Engineer: The target is a thioesterase from Betaproteobacteria.

Target sequence: MPWDYPQAYTMPLQPQAQDIDGLQHTNNAVYVRWCEAIGWSHSEALGLALADYHRLDRAMAIRSATYDYLLATRLGEPLTLATWLTASDGKMTMERRFQLIRNSDQATVLRGRWELVCVDISAGRPRRLPPEFSAIYLQAVVG

Starting minibinder: SLLLIMRIIKMYEGILSTIKKIQEKIDEYKAVEKSNDKKREEKLTSIKLEIMDLINRLKYRIKVYTELIIKYLKS

Structure prediction before any mutation:
């Protein structure tokens, strides 16, 4: 797989009938939902699930998101989505990246990037990474 | 450290949970396979994708788990 980074966390996908718009292509909003799904899945696999966020009153909130829609996809096309944590300031912020590959020809069909900031859930205010986030996420940063 | 040991235990629990979910999805697949559901083929495809995703998660969690153990033994 021609991944941008080593150690990809991946999820297999196929566009379903409900994902297709009137142009017979995958709706752009679907890709955003897939990115959110793999982001949570990767966090769980690293050892931080939604229950941990609530226990700590901390979450990684999306401050900004960018998606490059490079190629359209169609109903039933086998796809592979990858994600990485690619940067952090070690204190409050992290960067997550995404790459979606069409399995038939290994073409990149989408790239995505999130700027994440640690916040408390109760008030939505920026907070420093708690020790548990630092221990888990910072060691997972690639690149 | 104590935090590292806690991560190892948590990762082990996640591995066991993922294996259990895979078995549950295999059981679901068998049930749909035997059914006369109008959407039988659509459901089988969806369950296959879920199982493949869980297998990918399992492989990744095992990798993280073994890396944590090695880190602990070197500390």

Analyst: All structures and changes in binding here are predictions, not measurements.

Engineer: What happens with L49Y, N56E and R57E, all on the binder's second helix?

Analyst: A large predicted loss, so the starting design stays the baseline. Binder Leu49 rests against target Gln14, Asn56 grazes target Thr10 and Pro12, and Arg57 hydrogen-bonds to target Ser41. The variant cannot be placed reliably. Negative charge near target Glu44 may hurt, but the swaps cannot be judged separately.

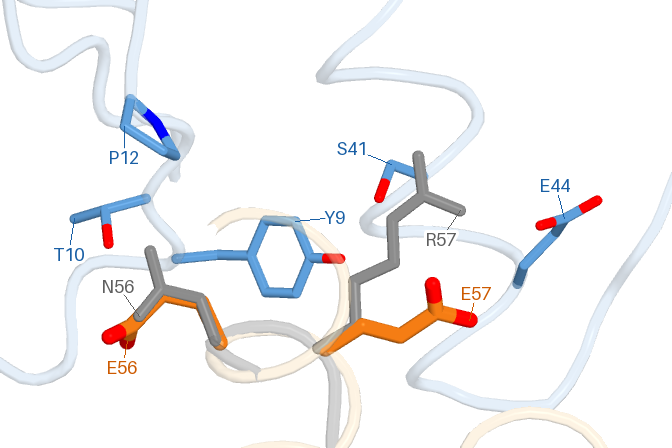
R57E and N56E overlaid on the baseline pose near target Thr10, Ser41 and Glu44, with old side chains gray, new ones orange and target residues blue. Only one of the repeated predictions is pictured each time, with dashes for its possible hydrogen bonds; some don't hold up in repeat predictions, and the text doesn't count them.

Engineer: And N56Y, V64Y and K71Q, along the same helix?

Analyst: Computed binding drops sharply, leaving no trustworthy pose. Binder Asn56 and Val64 only skim the target, the latter at Ala45 and Leu46, while binder Lys71 makes no lasting contact. There may be too little room for the tyrosines.

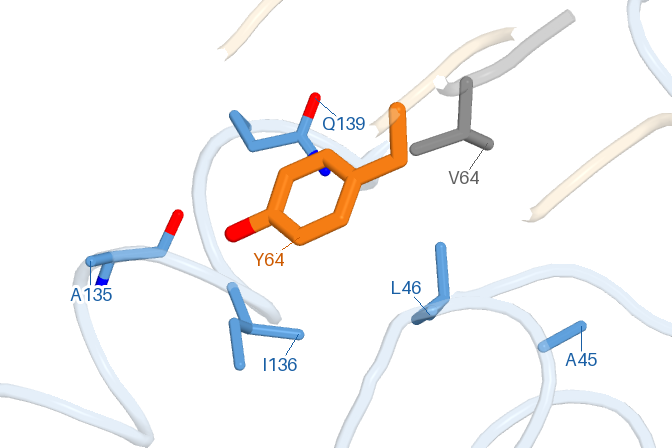
V64Y beside target Ala45, Leu46 and Ile136.

Engineer: What about T45W, L49A and K71F?

Analyst: That variant comes out behind in the prediction, its placement uncertain. Target Gln14 originally meets binder Leu49 and, faintly, Thr45. Alanine may give up that packing, though either new aromatic could also contribute.

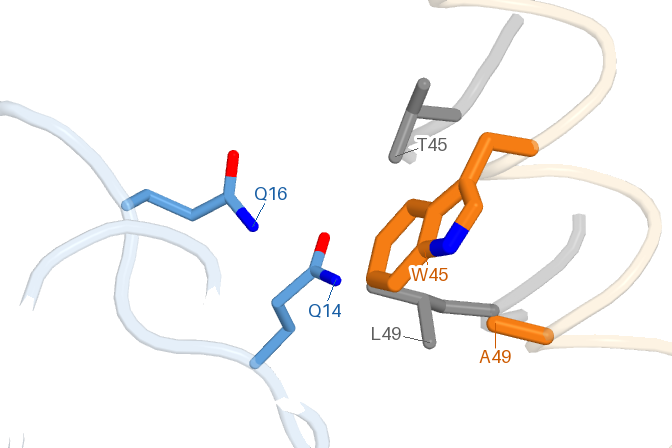
T45W and L49A near target Gln14 and Gln16.

Engineer: How does R7E fare, on the first helix?

Analyst: The modelled interaction gets weaker. Binder Arg7 donates a hydrogen bond to the backbone of target Ala135 and lies against Ile136. Glutamate is shorter and cannot donate that bond, which may be why no dependable pose emerges.

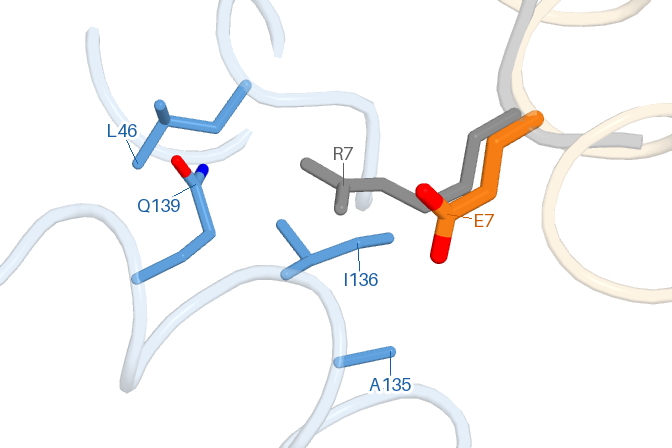
R7E beside target Ala135 and Ile136.

Engineer: What does D53Q do on the second helix?

Analyst: It gives a predicted gain and becomes the baseline. Binder Gln53 keeps aspartate's packing against target Met11 and Pro12 and adds a hydrogen bond to the Pro12 backbone, plausibly because its amide supplies a donor. Binder Asn56 also gains a bond to target Thr10, and binder Arg61 one to the backbone of target Glu44.

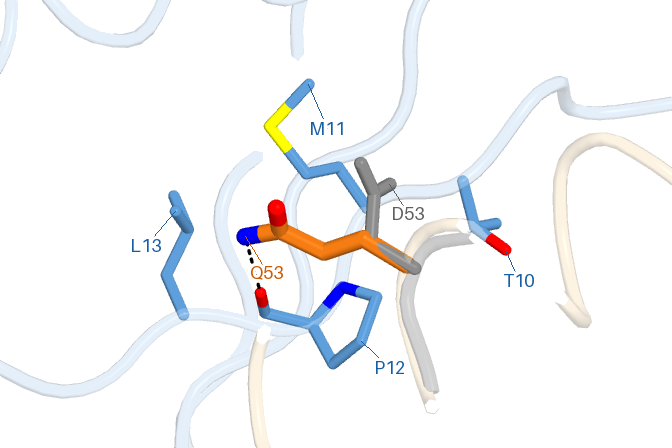
D53Q beside target Met11 and Pro12.

Engineer: And L68P, farther along that helix?

Analyst: It is a poorer predicted binder. Binder Leu68 brushes target Gln139, whereas proline has no stable contact, and binder Asn56 loses its bond to target Thr10. Proline lacks the backbone hydrogen a helix relies on, so it may distort the contact face.

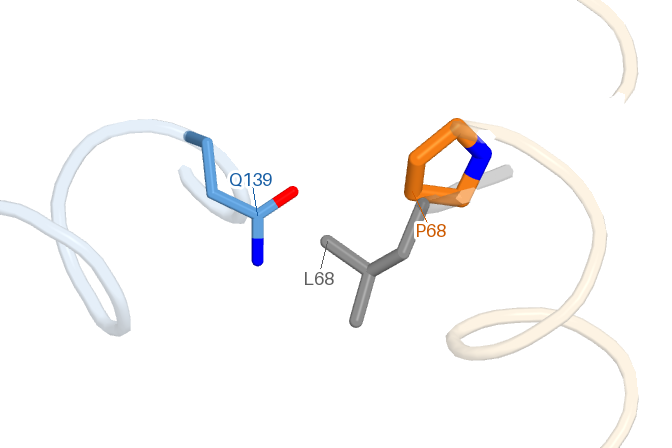
L68P near target Gln139.

Engineer: How about L49H, R57T and R61V together?

Analyst: Computed binding goes down. Binder Leu49 now packs against target Pro12 and Leu13, but histidine makes only glancing contact. Binder Thr57 bonds to target Tyr9 instead of Ser41, and binder Val61 still touches target Ala45 but loses the Glu44 backbone bond. Any of these could matter.

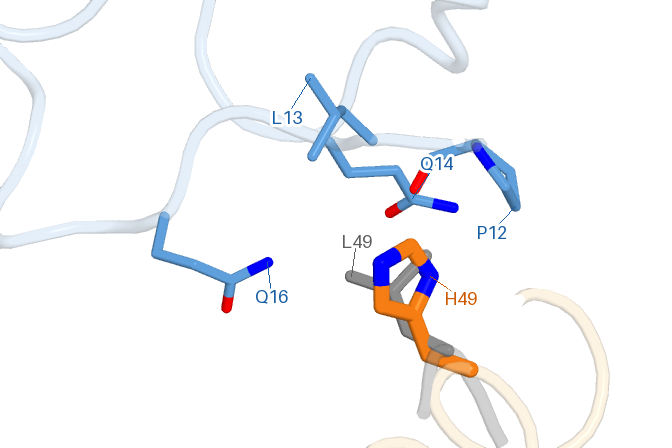
L49H near target Pro12, Leu13 and Gln14.

Engineer: What about L49P alone?

Analyst: It falls far behind in the prediction, with no reliable pose. Proline probably both sacrifices leucine's packing against target Pro12 and Leu13 and disrupts the binder's helix.

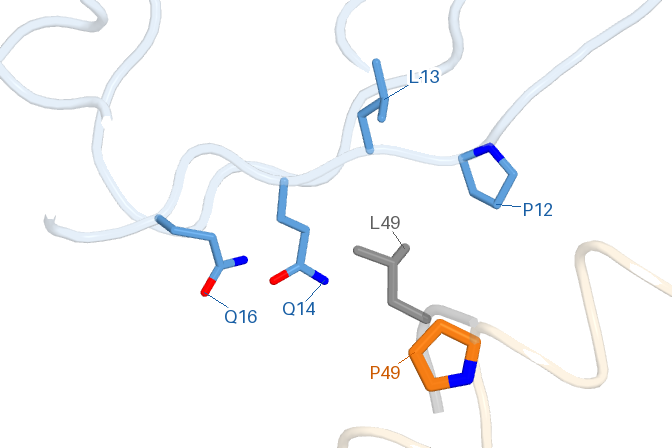
L49P beside target Pro12, Leu13 and Gln14.

Engineer: What comes of Q53F?

Analyst: A predicted loss. Phenylalanine touches more of the target, adding Tyr9 and Ser41, but cannot hydrogen-bond to its Pro12 backbone. Binder Arg57 also switches from target Ser41 to Glu44. The extra packing apparently does not repay the lost bonds.

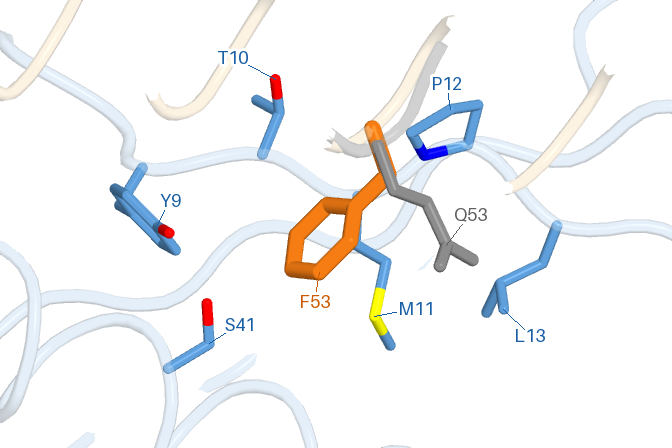
Q53F among target Tyr9, Met11, Pro12 and Ser41.

Engineer: And R57K?

Analyst: The modelled interaction gets much stronger, and this swap joins D53Q in the baseline. Binder Lys57 trades arginine's hydrogen bond to target Ser41 for packing against target Tyr9 and a salt bridge with Glu44. The slimmer lysine may fit beside the ring while bringing its charge to the acid.

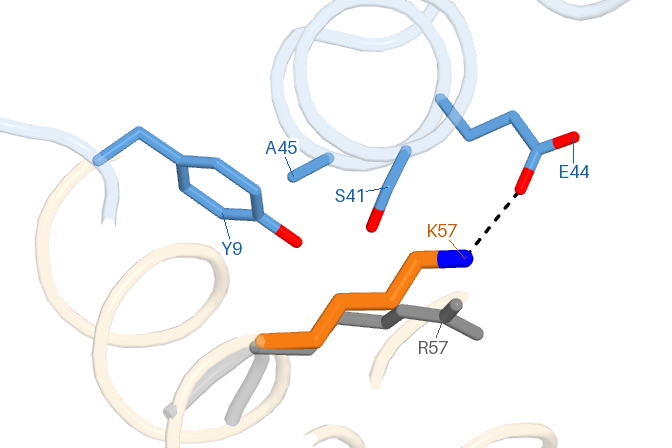
R57K among target Tyr9, Ser41 and Glu44.

Engineer: What about M11Q on the first helix, with T45I and L49I on the second?

Analyst: This variant comes out ahead in the prediction, and all three swaps carry forward. Where binder Met11 lay against target Ala45 and Leu46, glutamine hydrogen-bonds to their backbones. Binder Ile45 remains peripheral, and Ile49 keeps the packing against target Gln14 but not Leu13. The new bonds could explain the gain, but no swap is isolated.

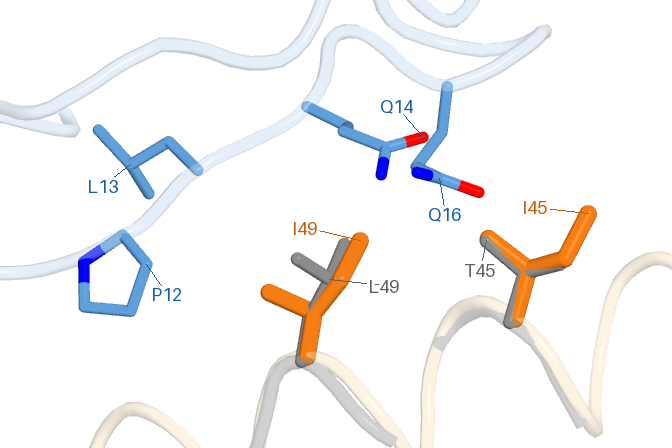
L49I and T45I near target Leu13, Gln14 and Gln16.

Engineer: How do K10R, Q11E and K57G fare?

Analyst: Computed binding falls steeply, and the pose is unresolved. In the baseline, binder Lys10 forms salt bridges with target Asp52 and Glu132 and bonds to the Gly47 backbone. Arginine keeps that charge in another shape, binder Glu11 lacks glutamine's donor, and Gly57 has no side chain for target Tyr9 or Glu44. Each may contribute.

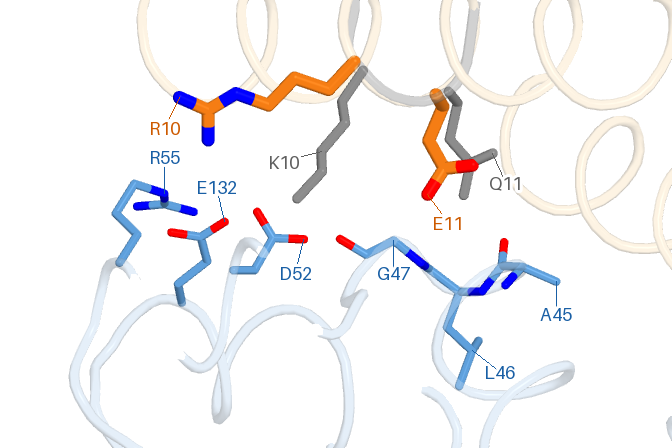
K10R and Q11E overlaid on the baseline pose near target Ala45, Leu46, Asp52 and Glu132.

Engineer: What does Q53M do?

Analyst: It weakens the modelled interaction. Methionine still sits against target Met11 and Pro12 but loses the backbone hydrogen bond, and binder Lys57 comes off target Tyr9. Packing alone seems insufficient here.

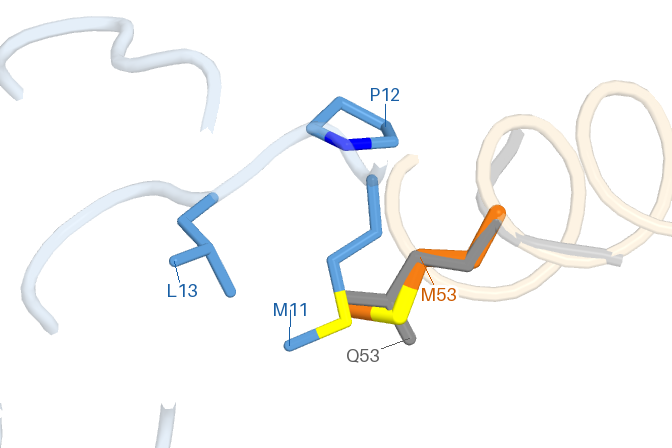
Q53M beside target Met11 and Pro12.

Engineer: And L3E, R7K and Q53R?

Analyst: The predicted loss is large. Binder Glu3 loses leucine's faint contact with target Ala135, and binder Lys7 gives up both the bond to that residue and the packing against target Ile136. Binder Arg53 preserves glutamine's contacts, although Lys57 leaves target Tyr9. The first helix may be loosened, but the blame cannot be divided.

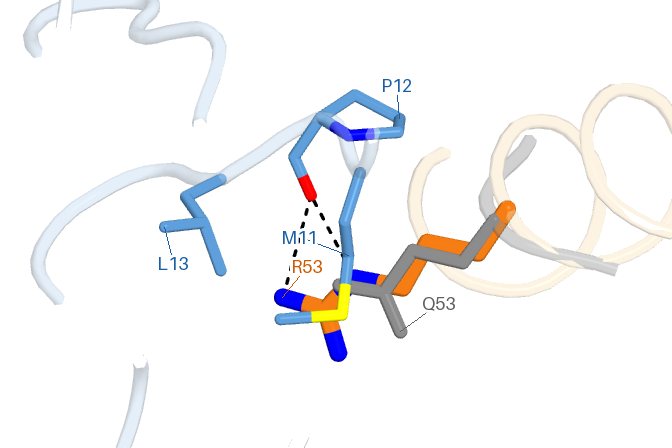
Q53R beside target Met11, Pro12 and Leu13.

Engineer: What about E42R, I49S and K57Q, on the second helix?

Analyst: That is a far poorer predicted binder. Binder Arg42 gains packing against target Ala17, but binder Ser49 loses it at target Gln14. Binder Gln57 bonds to target Ser41 in place of lysine's contacts with Tyr9, Glu44 and Ala45. Losing that salt bridge and packing plausibly contributes.

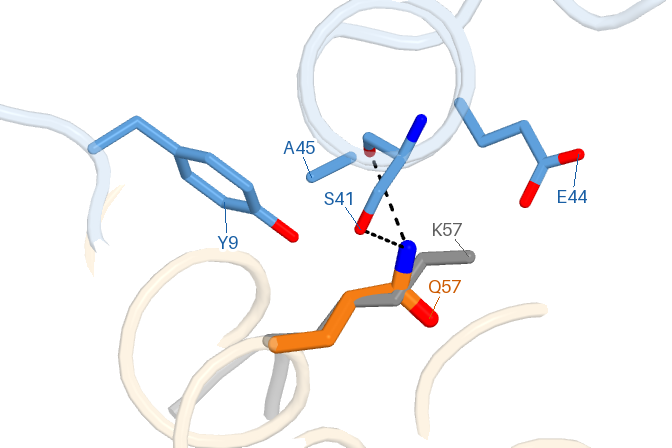
K57Q among target Tyr9, Ser41 and Glu44.

Engineer: How does Y60N turn out?

Analyst: The modelled interaction gets much weaker, with no convincing placement. Binder Tyr60, on the second helix, nestles among target Tyr9, His42, Ala45 and Leu46 and hydrogen-bonds to His42. Asparagine is probably too small to fill that space.

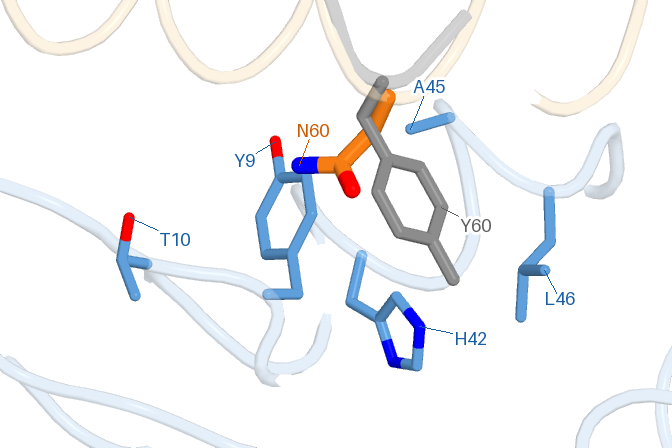
Y60N overlaid on the baseline pose among target Tyr9, His42, Ala45 and Leu46.

Engineer: And Q53W?

Analyst: It lands far behind in the prediction. Tryptophan keeps the bond to target Pro12 and extends the packing to Leu13, Ala37 and Ser41, so its own contacts do not explain the result. Binder Lys57 loses its packing against target Tyr9, which may reflect crowding.

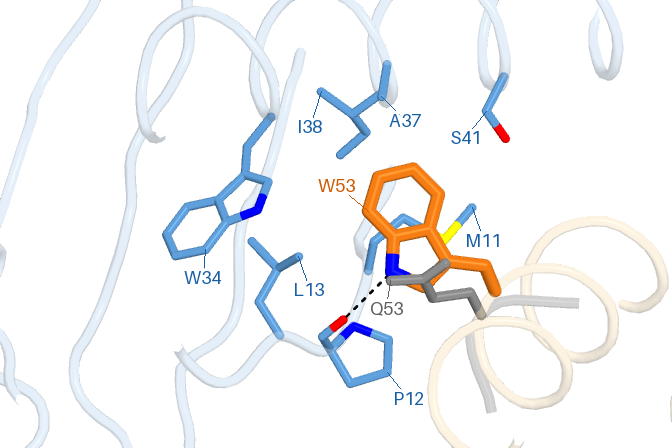
Q53W among target Pro12, Leu13, Ala37 and Ser41.

Engineer: What happens with Q11K?

Analyst: Computed binding goes down. Binder Lys11 bonds to the backbone of target Leu46 but no longer to Ala45, and binder Arg7 loses its hold on target Ala135 and Ile136. Another positive charge one helical turn from that arginine may unsettle it.

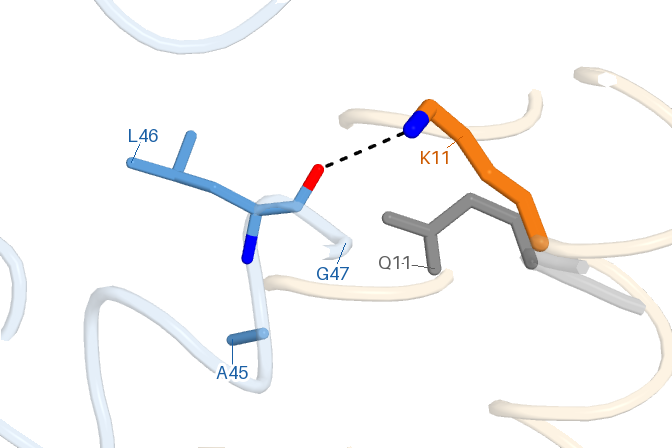
Q11K beside target Ala45, Leu46 and Gly47.

Engineer: What about Q11R, I49K and Y60M?

Analyst: They bring a large predicted loss and no credible pose. The swaps replace the binder's amide at target Ala45 and Leu46, its hydrophobic contact at target Gln14, and its ring at target His42. Given Y60N, losing the tyrosine is a likely contributor.

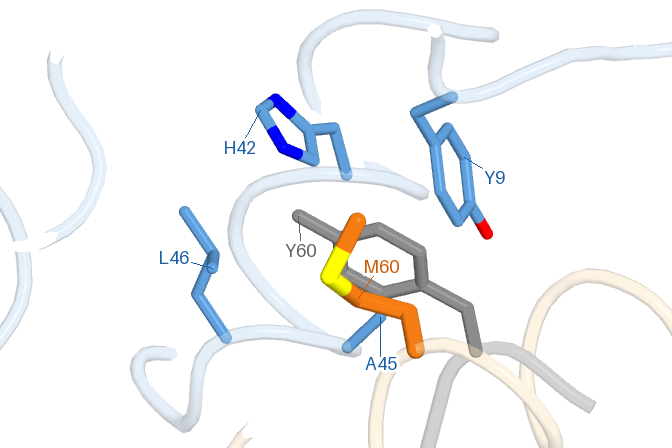
Y60M among target Tyr9, His42, Ala45 and Leu46.

Engineer: Which design is best overall?

Analyst: The one carrying M11Q, T45I, L49I, D53Q and R57K. It is a far better predicted binder than the start, and its interface is modelled with confidence.

Its sequence: SLLLIMRIIKQYEGILSTIKKIQEKIDEYKAVEKSNDKKREEKLISIKIEIMQLINKLKYRIKVYTELIIKYLKS

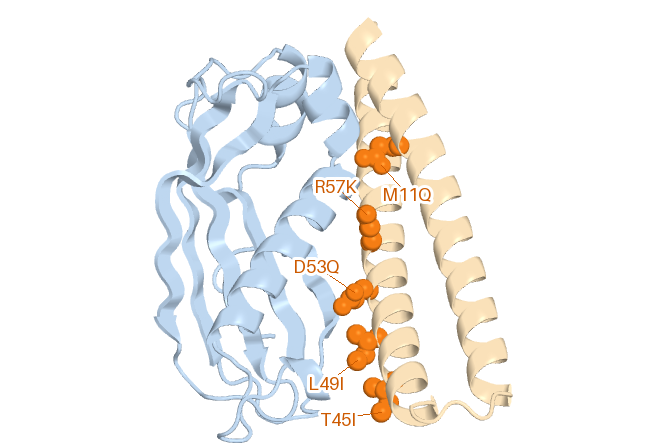
The whole final complex, with the target pale blue, the binder pale orange and side chains that differ from the start as orange spheres.

Engineer: What does this target want from a binder?

Analyst: On the binder's second helix, the predictions favor tyrosine at 60 to fill the space by target His42, lysine at 57 to reach target Tyr9 and Glu44, and glutamine at 53 as a modestly sized donor to the backbone of target Pro12. Hydrogen bonds from binder Asn56 and Arg61 and an aliphatic side chain at 49 appear to support them.

On the first helix, they favor arginine at 7 for the backbone of target Ala135. Less certainly, they favor lysine at 10 for target Asp52 and Glu132, and glutamine at 11 for the backbones of target Ala45 and Leu46.

In the binder, they argue against proline in the second helix, glutamate at 7, lysine at 11, hydrophobic or bulky residues at 53, and removing the ring at 60. Touching more of the target does not by itself improve predicted binding.